The target was an S-adenosylmethionine-dependent methyltransferase from Natrialbaceae.

Target sequence: MTAADSFDSIAPFYDAVHQQQADIEFYRDLALECDGPVLEVGCGTGRIYLELRRAGVDVTGIDISADSLDALRDKATQDDLAVDVRQADMRTFDPEPGREYALVIVPFRTFLYLQTVDDRLAALESFHSALGPDGRLALNAFVPDPEIVAEHYGEWRARKLEIDGERYTHRTRSTVVDAVEQRVRVQTEVLDADESLVVDSSHELSLVSKAEFELLFRLSPFTSWNVFGGFELESLETATQEMVWFAE

Starting minibinder sequence: SKEKVRELLKEGIVGVVTVDLEEDQDPKEIIEELEEKDEENGGIIYAAPVPEPKKIFVLTKPKDIPKVKEIVKSLGLEDFFPIELNLNQ

Predicted starting complex, target first:
Amino acid sequence: MTAADSFDSIAPFYDAVHQQQADIEFYRDLALECDGPVLEVGCGTGRIYLELRRAGVDVTGIDISADSLDALRDKATQDDLAVDVRQADMRTFDPEPGREYALVIVPFRTFLYLQTVDDRLAALESFHSALGPDGRLALNAFVPDPEIVAEHYGEWRARKLEIDGERYTHRTRSTVVDAVEQRVRVQTEVLDADESLVVDSSHELSLVSKAEFELLFRLSPFTSWNVFGGFELESLETATQEMVWFAE
Amino acid sequence: SKEKVRELLKEGIVGVVTVDLEEDQDPKEIIEELEEKDEENGGIIYAAPVPEPKKIFVLTKPKDIPKVKEIVKSLGLEDFFPIELNLNQ
């Protein structure tokens, strides 16, 4: 088996890692460049949070899931890292008196879990209230692609995996569960060679367009914003890119 | 092993360590060295080369990421990236 053949068998995993490595590096570099404390919204089990702490960043993490925060704390204990994480709802989060953040980050899918315009505006107000006078918000989200929705939603998209000589099928399916509110369910399955389920999961996200983000920022307390098409701050030109938003 | 891979996948969260290689490094040789160092610890479930850019991709349990990092460092490899990958995403 050649190196190219071996890579093809694990490509779905590598593609996912590549995406996540880019955002971790981006947010770490932003955090290291700012002169002050950082707030991570939706810190989960610490995928980005712990990398920031390892780099010496003064970062506070919030998440709605107490179980996720417990997992984060367990990992931190294993690494002898002190952490500052708390259970909080991003729509109503109120920072400690006297605490102002230089940077608020909302990585990955966290913002897309907000299901209504009012919830999104409440979250933006909370983020703004947490920032000091020269602080900024950074968040990222995918671009909803109308061609993908029209042509591929409802269908399983499958890729073959071969790991250590064993064949698996990794497949995903996105379905519209509320067309008026633009909510989708993303299902992920991994099947073994006998077509038995090894992984079976789903979650719901909102499709939030570039135009809606613009309107949300105009209605928010933020007074300036801009968007890029990726973590190297390139221009946003195609729906295959990631939106990276800054607001002040 | 086959059972280890299936068990890892069923947890829904996998550990991954990618190792960036220099042009003159042979991924196959390095994978063999990593697996030899890992012999008794069993942290490496699977490893494969990545041709472009030239890397090694290592699958492990999330709890074993620290073990894999130490093995990678013991071979003088300092350019690596550990991550937990959630298969439910």

All structures and outcomes here were computed, and no binding was measured.

## Trial 1: position 55

The substitution was K to N at position 55, where the binder's lysine lay against target Y14 and hydrogen-bonded to it. The change seemed to hurt predicted binding, so the starting sequence remained the working design. The variant could not be placed reliably, perhaps because asparagine was too short to reach Y14.

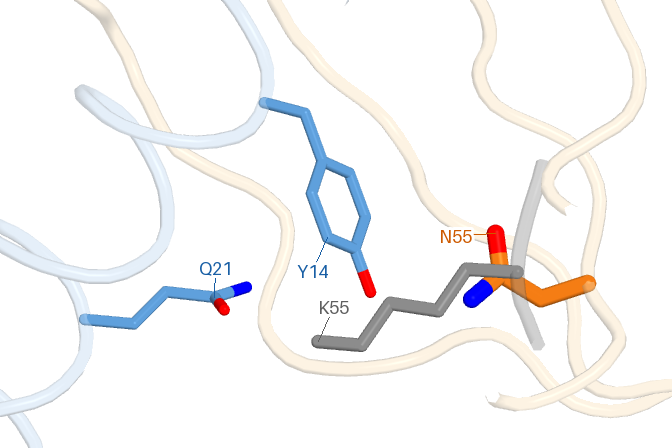
K to N at position 55 near target Y14 and Q21, with the old side chain gray, the new one orange and target residues blue. In every panel, a dashed line is a polar contact in that particular model; the discussion ignores those that don't recur across predictions.

## Trial 2: position 82

P to K at position 82 replaced a strand proline that only grazed target E51. It was evaluated for its effect on binding, and the computed call was unfavorable. No dependable binding arrangement emerged, and the proline's faint contact did not explain why.

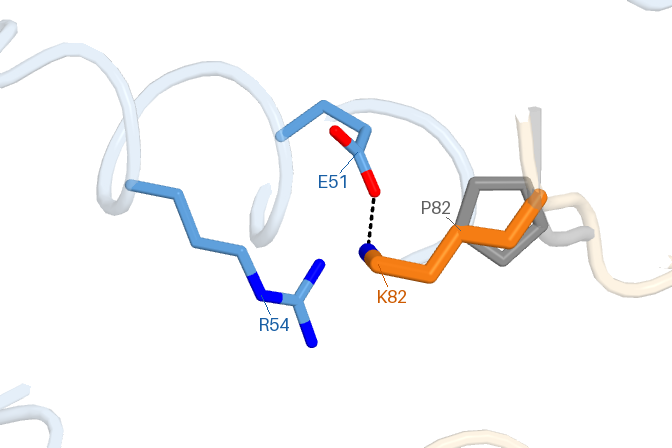
P to K at position 82, with target E51 and R54.

## Trial 3: position 88

N to L at position 88 altered the binder's tail, where asparagine touched and hydrogen-bonded to target S201. The predicted affinity far exceeded that of the working design, and the substitution was kept. Leucine lay against target T188, V199, D200 and S201, with a backbone hydrogen bond to S201. It probably helped by covering more of this strand surface while retaining a polar anchor.

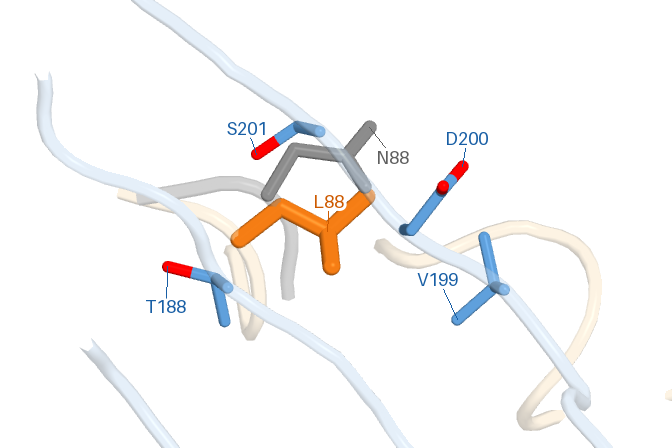
N to L at position 88, with target T188, V199, D200 and S201.

## Trial 4: positions 9, 55 and 88

This trial combined L to Q at position 9, K to L at position 55 and L to S at position 88. Binder L9 had touched target I163 and Y168, K55 no longer had a steady partner, and L88 held the patch around target V199. The changes seemed to hurt modelled binding badly, leaving no reliable placement. Making both leucines polar was a plausible cause, though neither substitution was isolated.

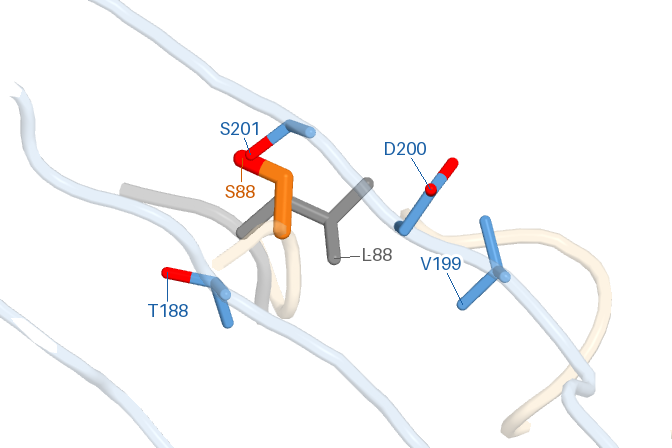
L to S at position 88, laid onto the earlier pose, with target T188, V199, D200 and S201.

## Trial 5: position 85

L to I at position 85 reshaped a strand residue resting on target F13, A16, V17 and Q20. The call on predicted binding was neutral, and leucine stayed. Isoleucine met the same helical residues, suggesting a similar fit. New contacts from binder V14 to target F13 and binder Q89 to target Y113 brought no evident benefit.

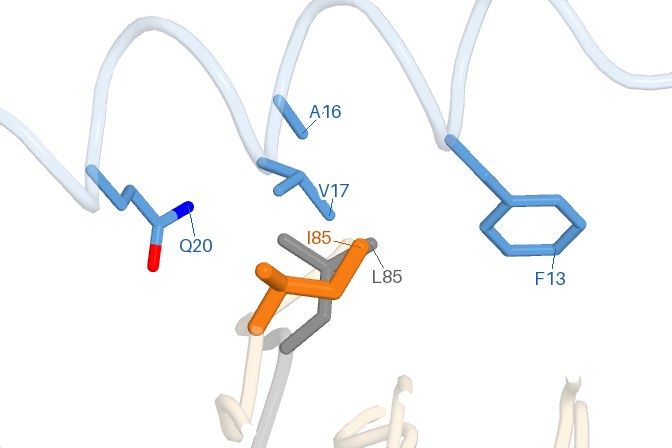
L to I at position 85, with target F13, A16, V17 and Q20.

## Trial 6: position 5

V to I at position 5 enlarged a side chain on the binder's first helix that touched target I163 and Y168. The expected affinity roughly equalled that of the working design, which kept valine. Isoleucine also reached target D164, while binder S1 lost its backbone hydrogen bond there and binder K55 regained its bond to target Y14. These shifts may have cancelled out.

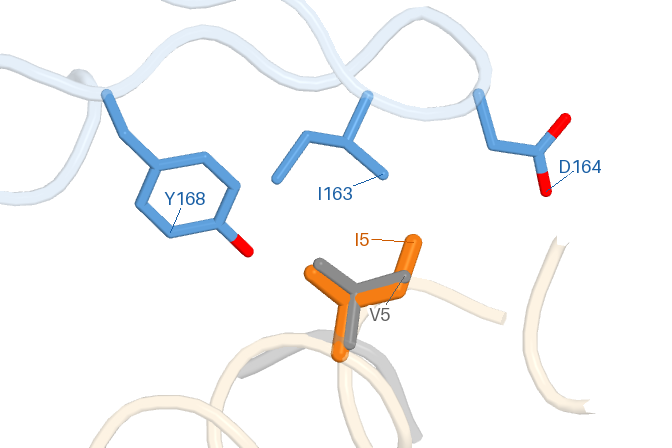
V to I at position 5, with target I163, D164 and Y168.

## Trial 7: positions 6, 9 and 81

The substitutions were R to K at position 6, L to Y at position 9 and F to K at position 81. Binder R6 had touched target V198, with a salt bridge to D192 and a backbone hydrogen bond to Y168. Binder L9 had rested on target I163 and Y168, and F81 on target Q21. Together the changes seemed to help predicted binding, and all were carried forward.

The binder shifted. Its Y9 met target F13, L161, H170, V190 and V199 and hydrogen-bonded to H170. Binder K6 kept the V198 contact, K2 took over the bonds to D192 and Y168, and K81 was scarcely engaged. A ring with a polar tip plausibly suited this largely hydrophobic pocket, but tyrosine's contribution could not be separated from the others.

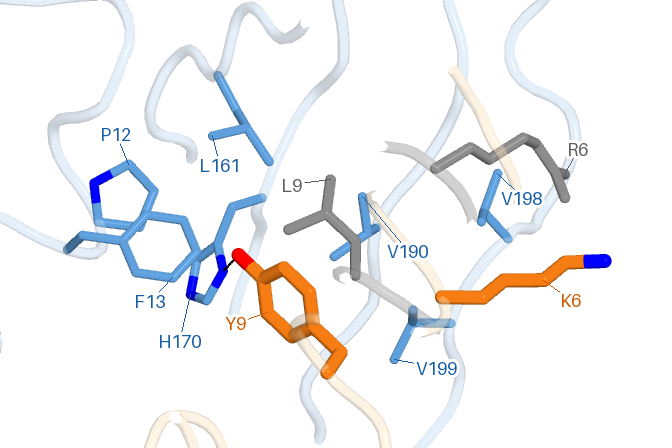
L to Y at position 9 and R to K at position 6, with target F13, L161, H170, V190, V198 and V199.

## Trial 8: positions 5, 59 and 63

V to I at position 5 came with L to P at position 59 and K to E at position 63. Binder V5 had contacted target I163, Y168, V190 and V198, L59 had met target F13, and K63 had brushed target K75 and Q78. The computed call was strongly unfavorable, with no trustworthy complex. Proline may have disrupted its strand, though the charge reversal could also have been responsible.

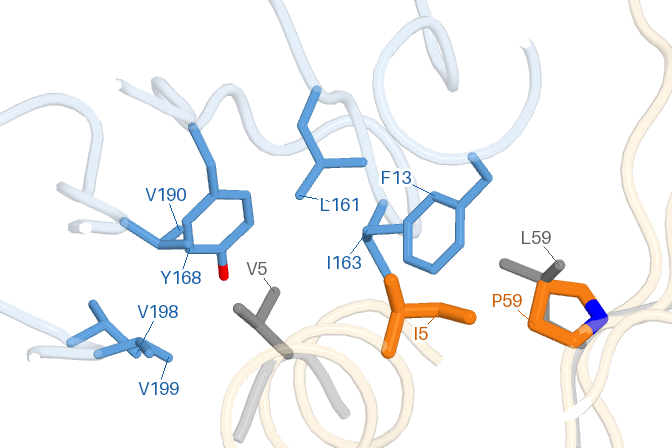
V to I at position 5 and L to P at position 59, laid onto the earlier pose, with target F13, I163, Y168, V190 and V198.

## Trial 9: positions 9, 84 and 88

This variant carried Y to L at position 9, E to V at position 84 and L to G at position 88. Binder Y9 had occupied the pocket at target H170, and E84 had touched target R47 and formed a salt bridge with K75. Binder L88 had met target T188 and S201, with a backbone hydrogen bond to H203. Predicted affinity trailed far behind that of the working design, and the placement was uncertain. Removing a ring, a charge and a hydrophobic side chain probably weakened several anchors at once.

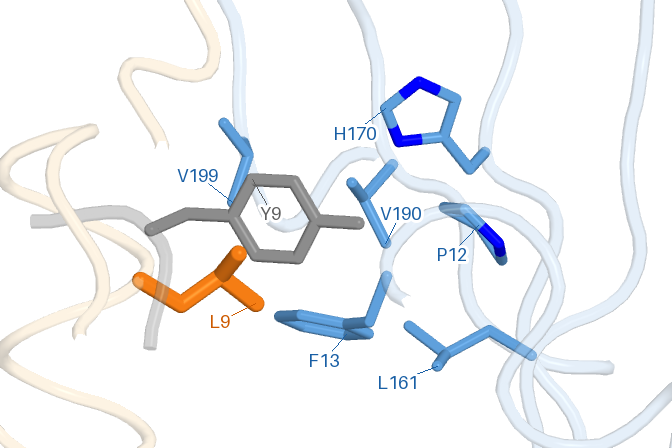
Y to L at position 9, laid onto the earlier pose, with target F13, L161, H170, V190 and V199.

## Trial 10: position 83

I to Q at position 83 replaced a strand residue lying against target Q21 and I24. The change seemed to hurt in the prediction. Glutamine touched target V17 instead, suggesting that a polar amide suited this helical face less well than a branched hydrophobic side chain.

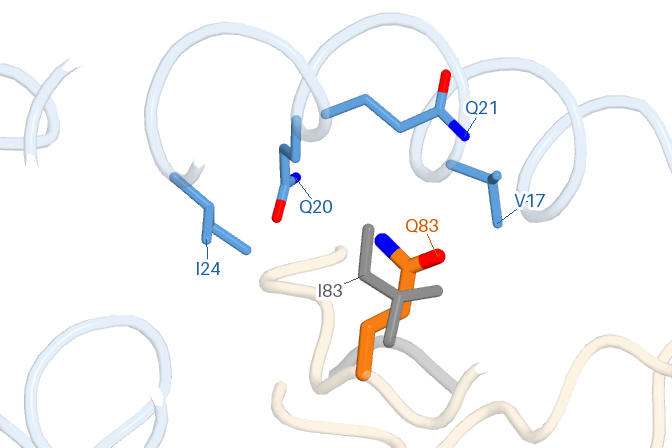
I to Q at position 83, with target V17, Q20, Q21 and I24.

## Trial 11: position 63

K to E at position 63, now alone, reversed a charge that lightly touched target K75 and Q78. The call on modelled binding was strongly unfavorable. Glutamate only skimmed Q78. Binder I83 gained target Q20, but binder L8 lost target F13 and binder Y46 lost target D164. The local contacts did not explain so large a loss.

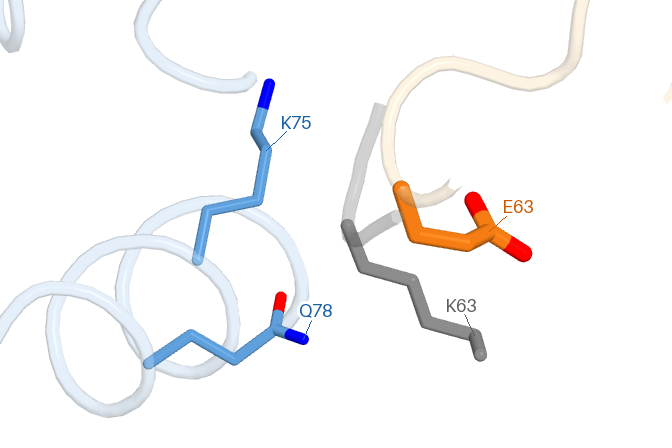
K to E at position 63, with target K75 and Q78.

## Trial 12: position 62

P to Y at position 62 replaced a helix proline in marginal contact with target K75. The computed affinity fell far below that of the working design. Tyrosine lay against target K75 and Q78 and hydrogen-bonded to R54 and D79. Binder F57 gained target F13, but L8 and Y9 lost it, and V5 lost target I163. The new peripheral contacts may have come at the cost of seating the first helix.

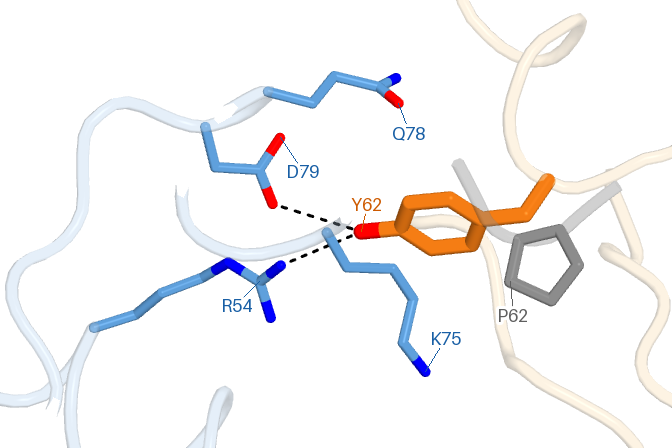
P to Y at position 62, with target R54, K75, Q78 and D79.

## Trial 13: positions 13, 83 and 87

The substitutions were I to K at position 13, I to V at position 83 and L to T at position 87. Binder I13 had grazed target T45, I83 had met target Q21 and I24, and L87 had leaned on target F13. The changes seemed to hurt predicted binding severely, and no convincing pose was found. The added charge or reduced hydrophobic cover of F13 might have been responsible.

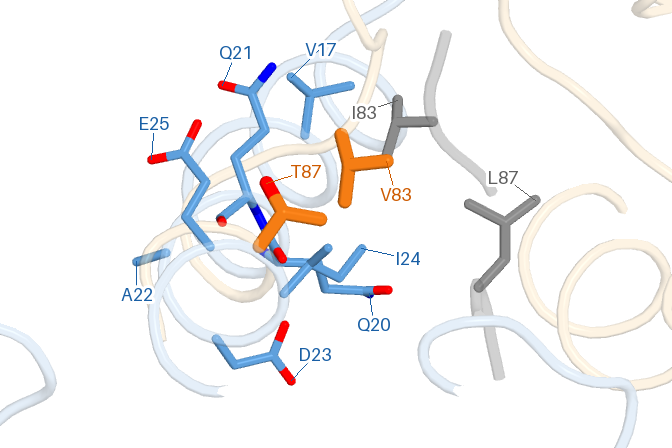
I to V at position 83 and L to T at position 87, laid onto the earlier pose, with target V17, Q20, Q21 and I24.

## Trial 14: positions 4, 63 and 85

K to F at position 4 accompanied K to S at position 63 and L to Y at position 85. Binder K4 had touched target I163 and formed a salt bridge with D164, K63 had brushed target K75 and Q78, and L85 had met target A16, V17 and Q20. The predicted effect was strongly unfavorable, without a reliable placement. The lost salt bridge, crowding by tyrosine or removal of K63 could each have contributed.

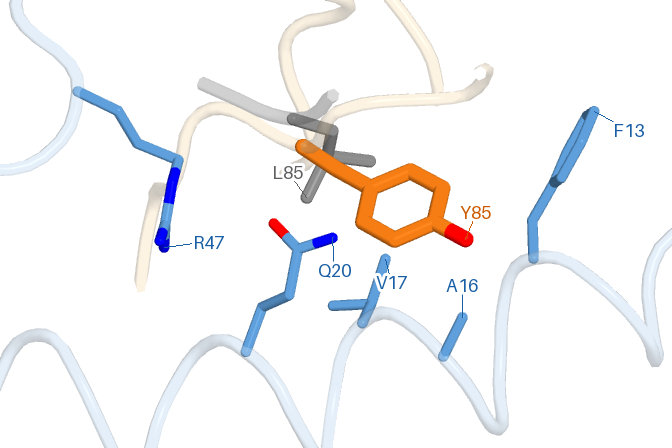
L to Y at position 85, with target F13, A16, V17, Q20 and R47.

## Trial 15: positions 9, 63 and 87

This trial joined Y to F at position 9, K to N at position 63 and L to A at position 87. Binder Y9 had hydrogen-bonded to target H170 within its pocket, K63 had skirted target K75 and Q78, and L87 had touched target F13. Expected affinity trailed that of the working design by a wide margin, and the pose was unresolved. Loss of the hydroxyl was one possible cause, inseparable here from the other substitutions.

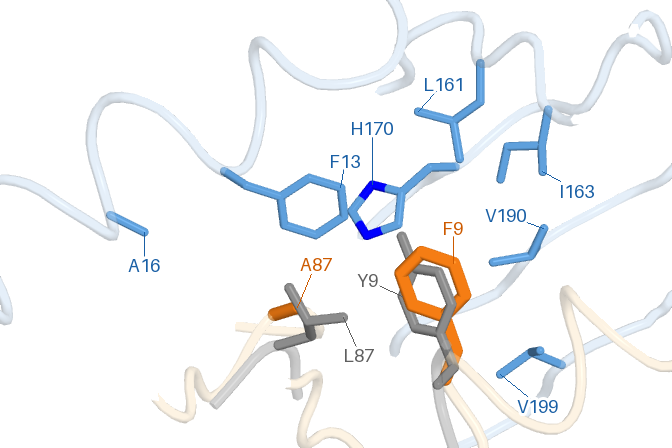
Y to F at position 9 and L to A at position 87, with target F13, A16, L161, H170, V190 and V199.

## Trial 16: position 87

L to M at position 87 changed a tail residue resting on target F13. It seemed to do little to predicted binding and was not kept. Methionine reached target P12 and A16 as well as F13, but binder Y9 lost target L161, possibly offsetting the gain.

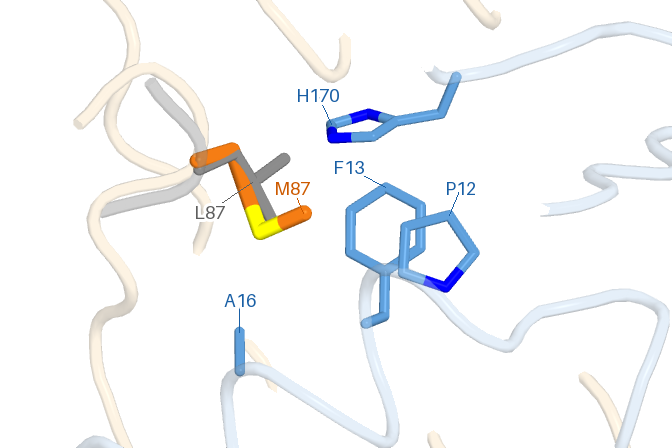
L to M at position 87, with target P12, F13, A16 and H170.

## Trial 17: position 85

L to I at position 85 was tried again, with leucine now touching target A16, V17 and Q20 but not F13. The computed call on binding was favorable, and isoleucine entered the working design. It restored the F13 contact, and binder I83 gained target V17. The substitution had been neutral in trial 5, so the intervening shift in pose probably left a gap that isoleucine filled better.

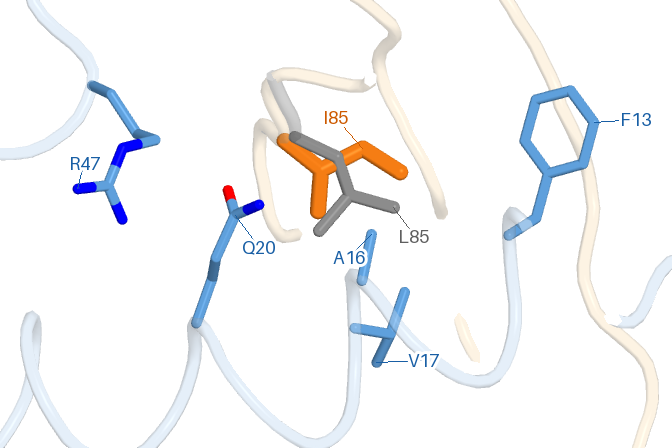
L to I at position 85, with target F13, A16, V17, Q20 and R47.

## Trial 18: position 83

I to V at position 83 shortened a side chain touching target V17, Q21 and I24. Predicted affinity about matched that of the working design, which kept isoleucine. Valine lost I24, and binder E84 no longer packed against target K75, but the remaining contacts with V17 and Q21 apparently sufficed.

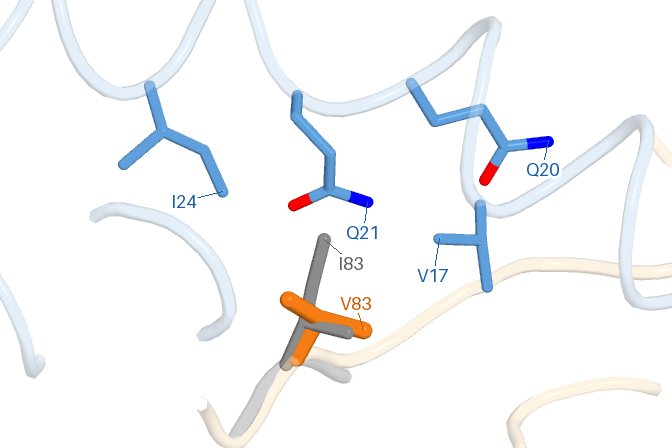
I to V at position 83, with target V17, Q20, Q21 and I24.

## What the predictions favored

The best design came from trial 17 and was predicted to bind far better than the start, with a confidently modelled interface. It carried R to K at position 6, L to Y at position 9, F to K at position 81, L to I at position 85 and N to L at position 88.

Final sequence: SKEKVKELYKEGIVGVVTVDLEEDQDPKEIIEELEEKDEENGGIIYAAPVPEPKKIFVLTKPKDIPKVKEIVKSLGLEDFKPIEINLLQ

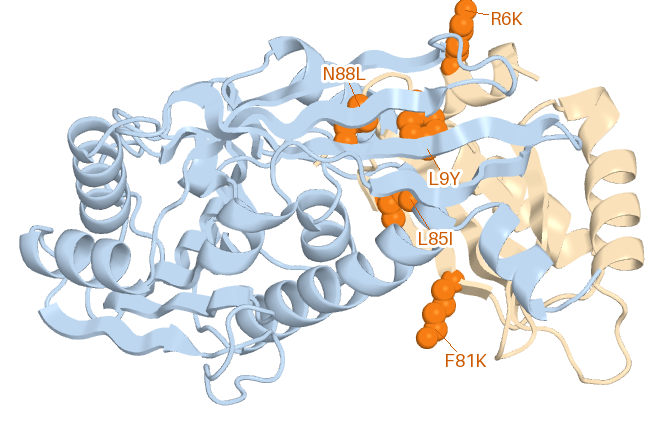
The final complex, with the target pale blue, the binder pale orange and side chains that differ from the start as orange spheres.

The predictions favored hydrophobic cover of the target helix around F13 and V17, supplied by binder L8, V14, V16, F57, L59, I83, I85 and L87. Position 85 did best with isoleucine in the later pose, position 83 accepted isoleucine or valine, and position 87 accepted leucine or methionine.

Against the target's strands, they favored valine or isoleucine at position 5 and leucine at position 88, the clearest single gain. Tyrosine at position 9 fitted the pocket at target H170, although it was never tested alone. Salt bridges from binder K2, K4 and E84 to target D192, D164 and K75, respectively, supplemented this packing.

The predictions disfavored asparagine at position 55, tyrosine at 62, glutamate at 63, lysine at 82 and glutamine at 83, along with combinations that shrank hydrophobic anchors or made them polar. Keeping those anchors seated appeared to matter more than adding contacts at the edge.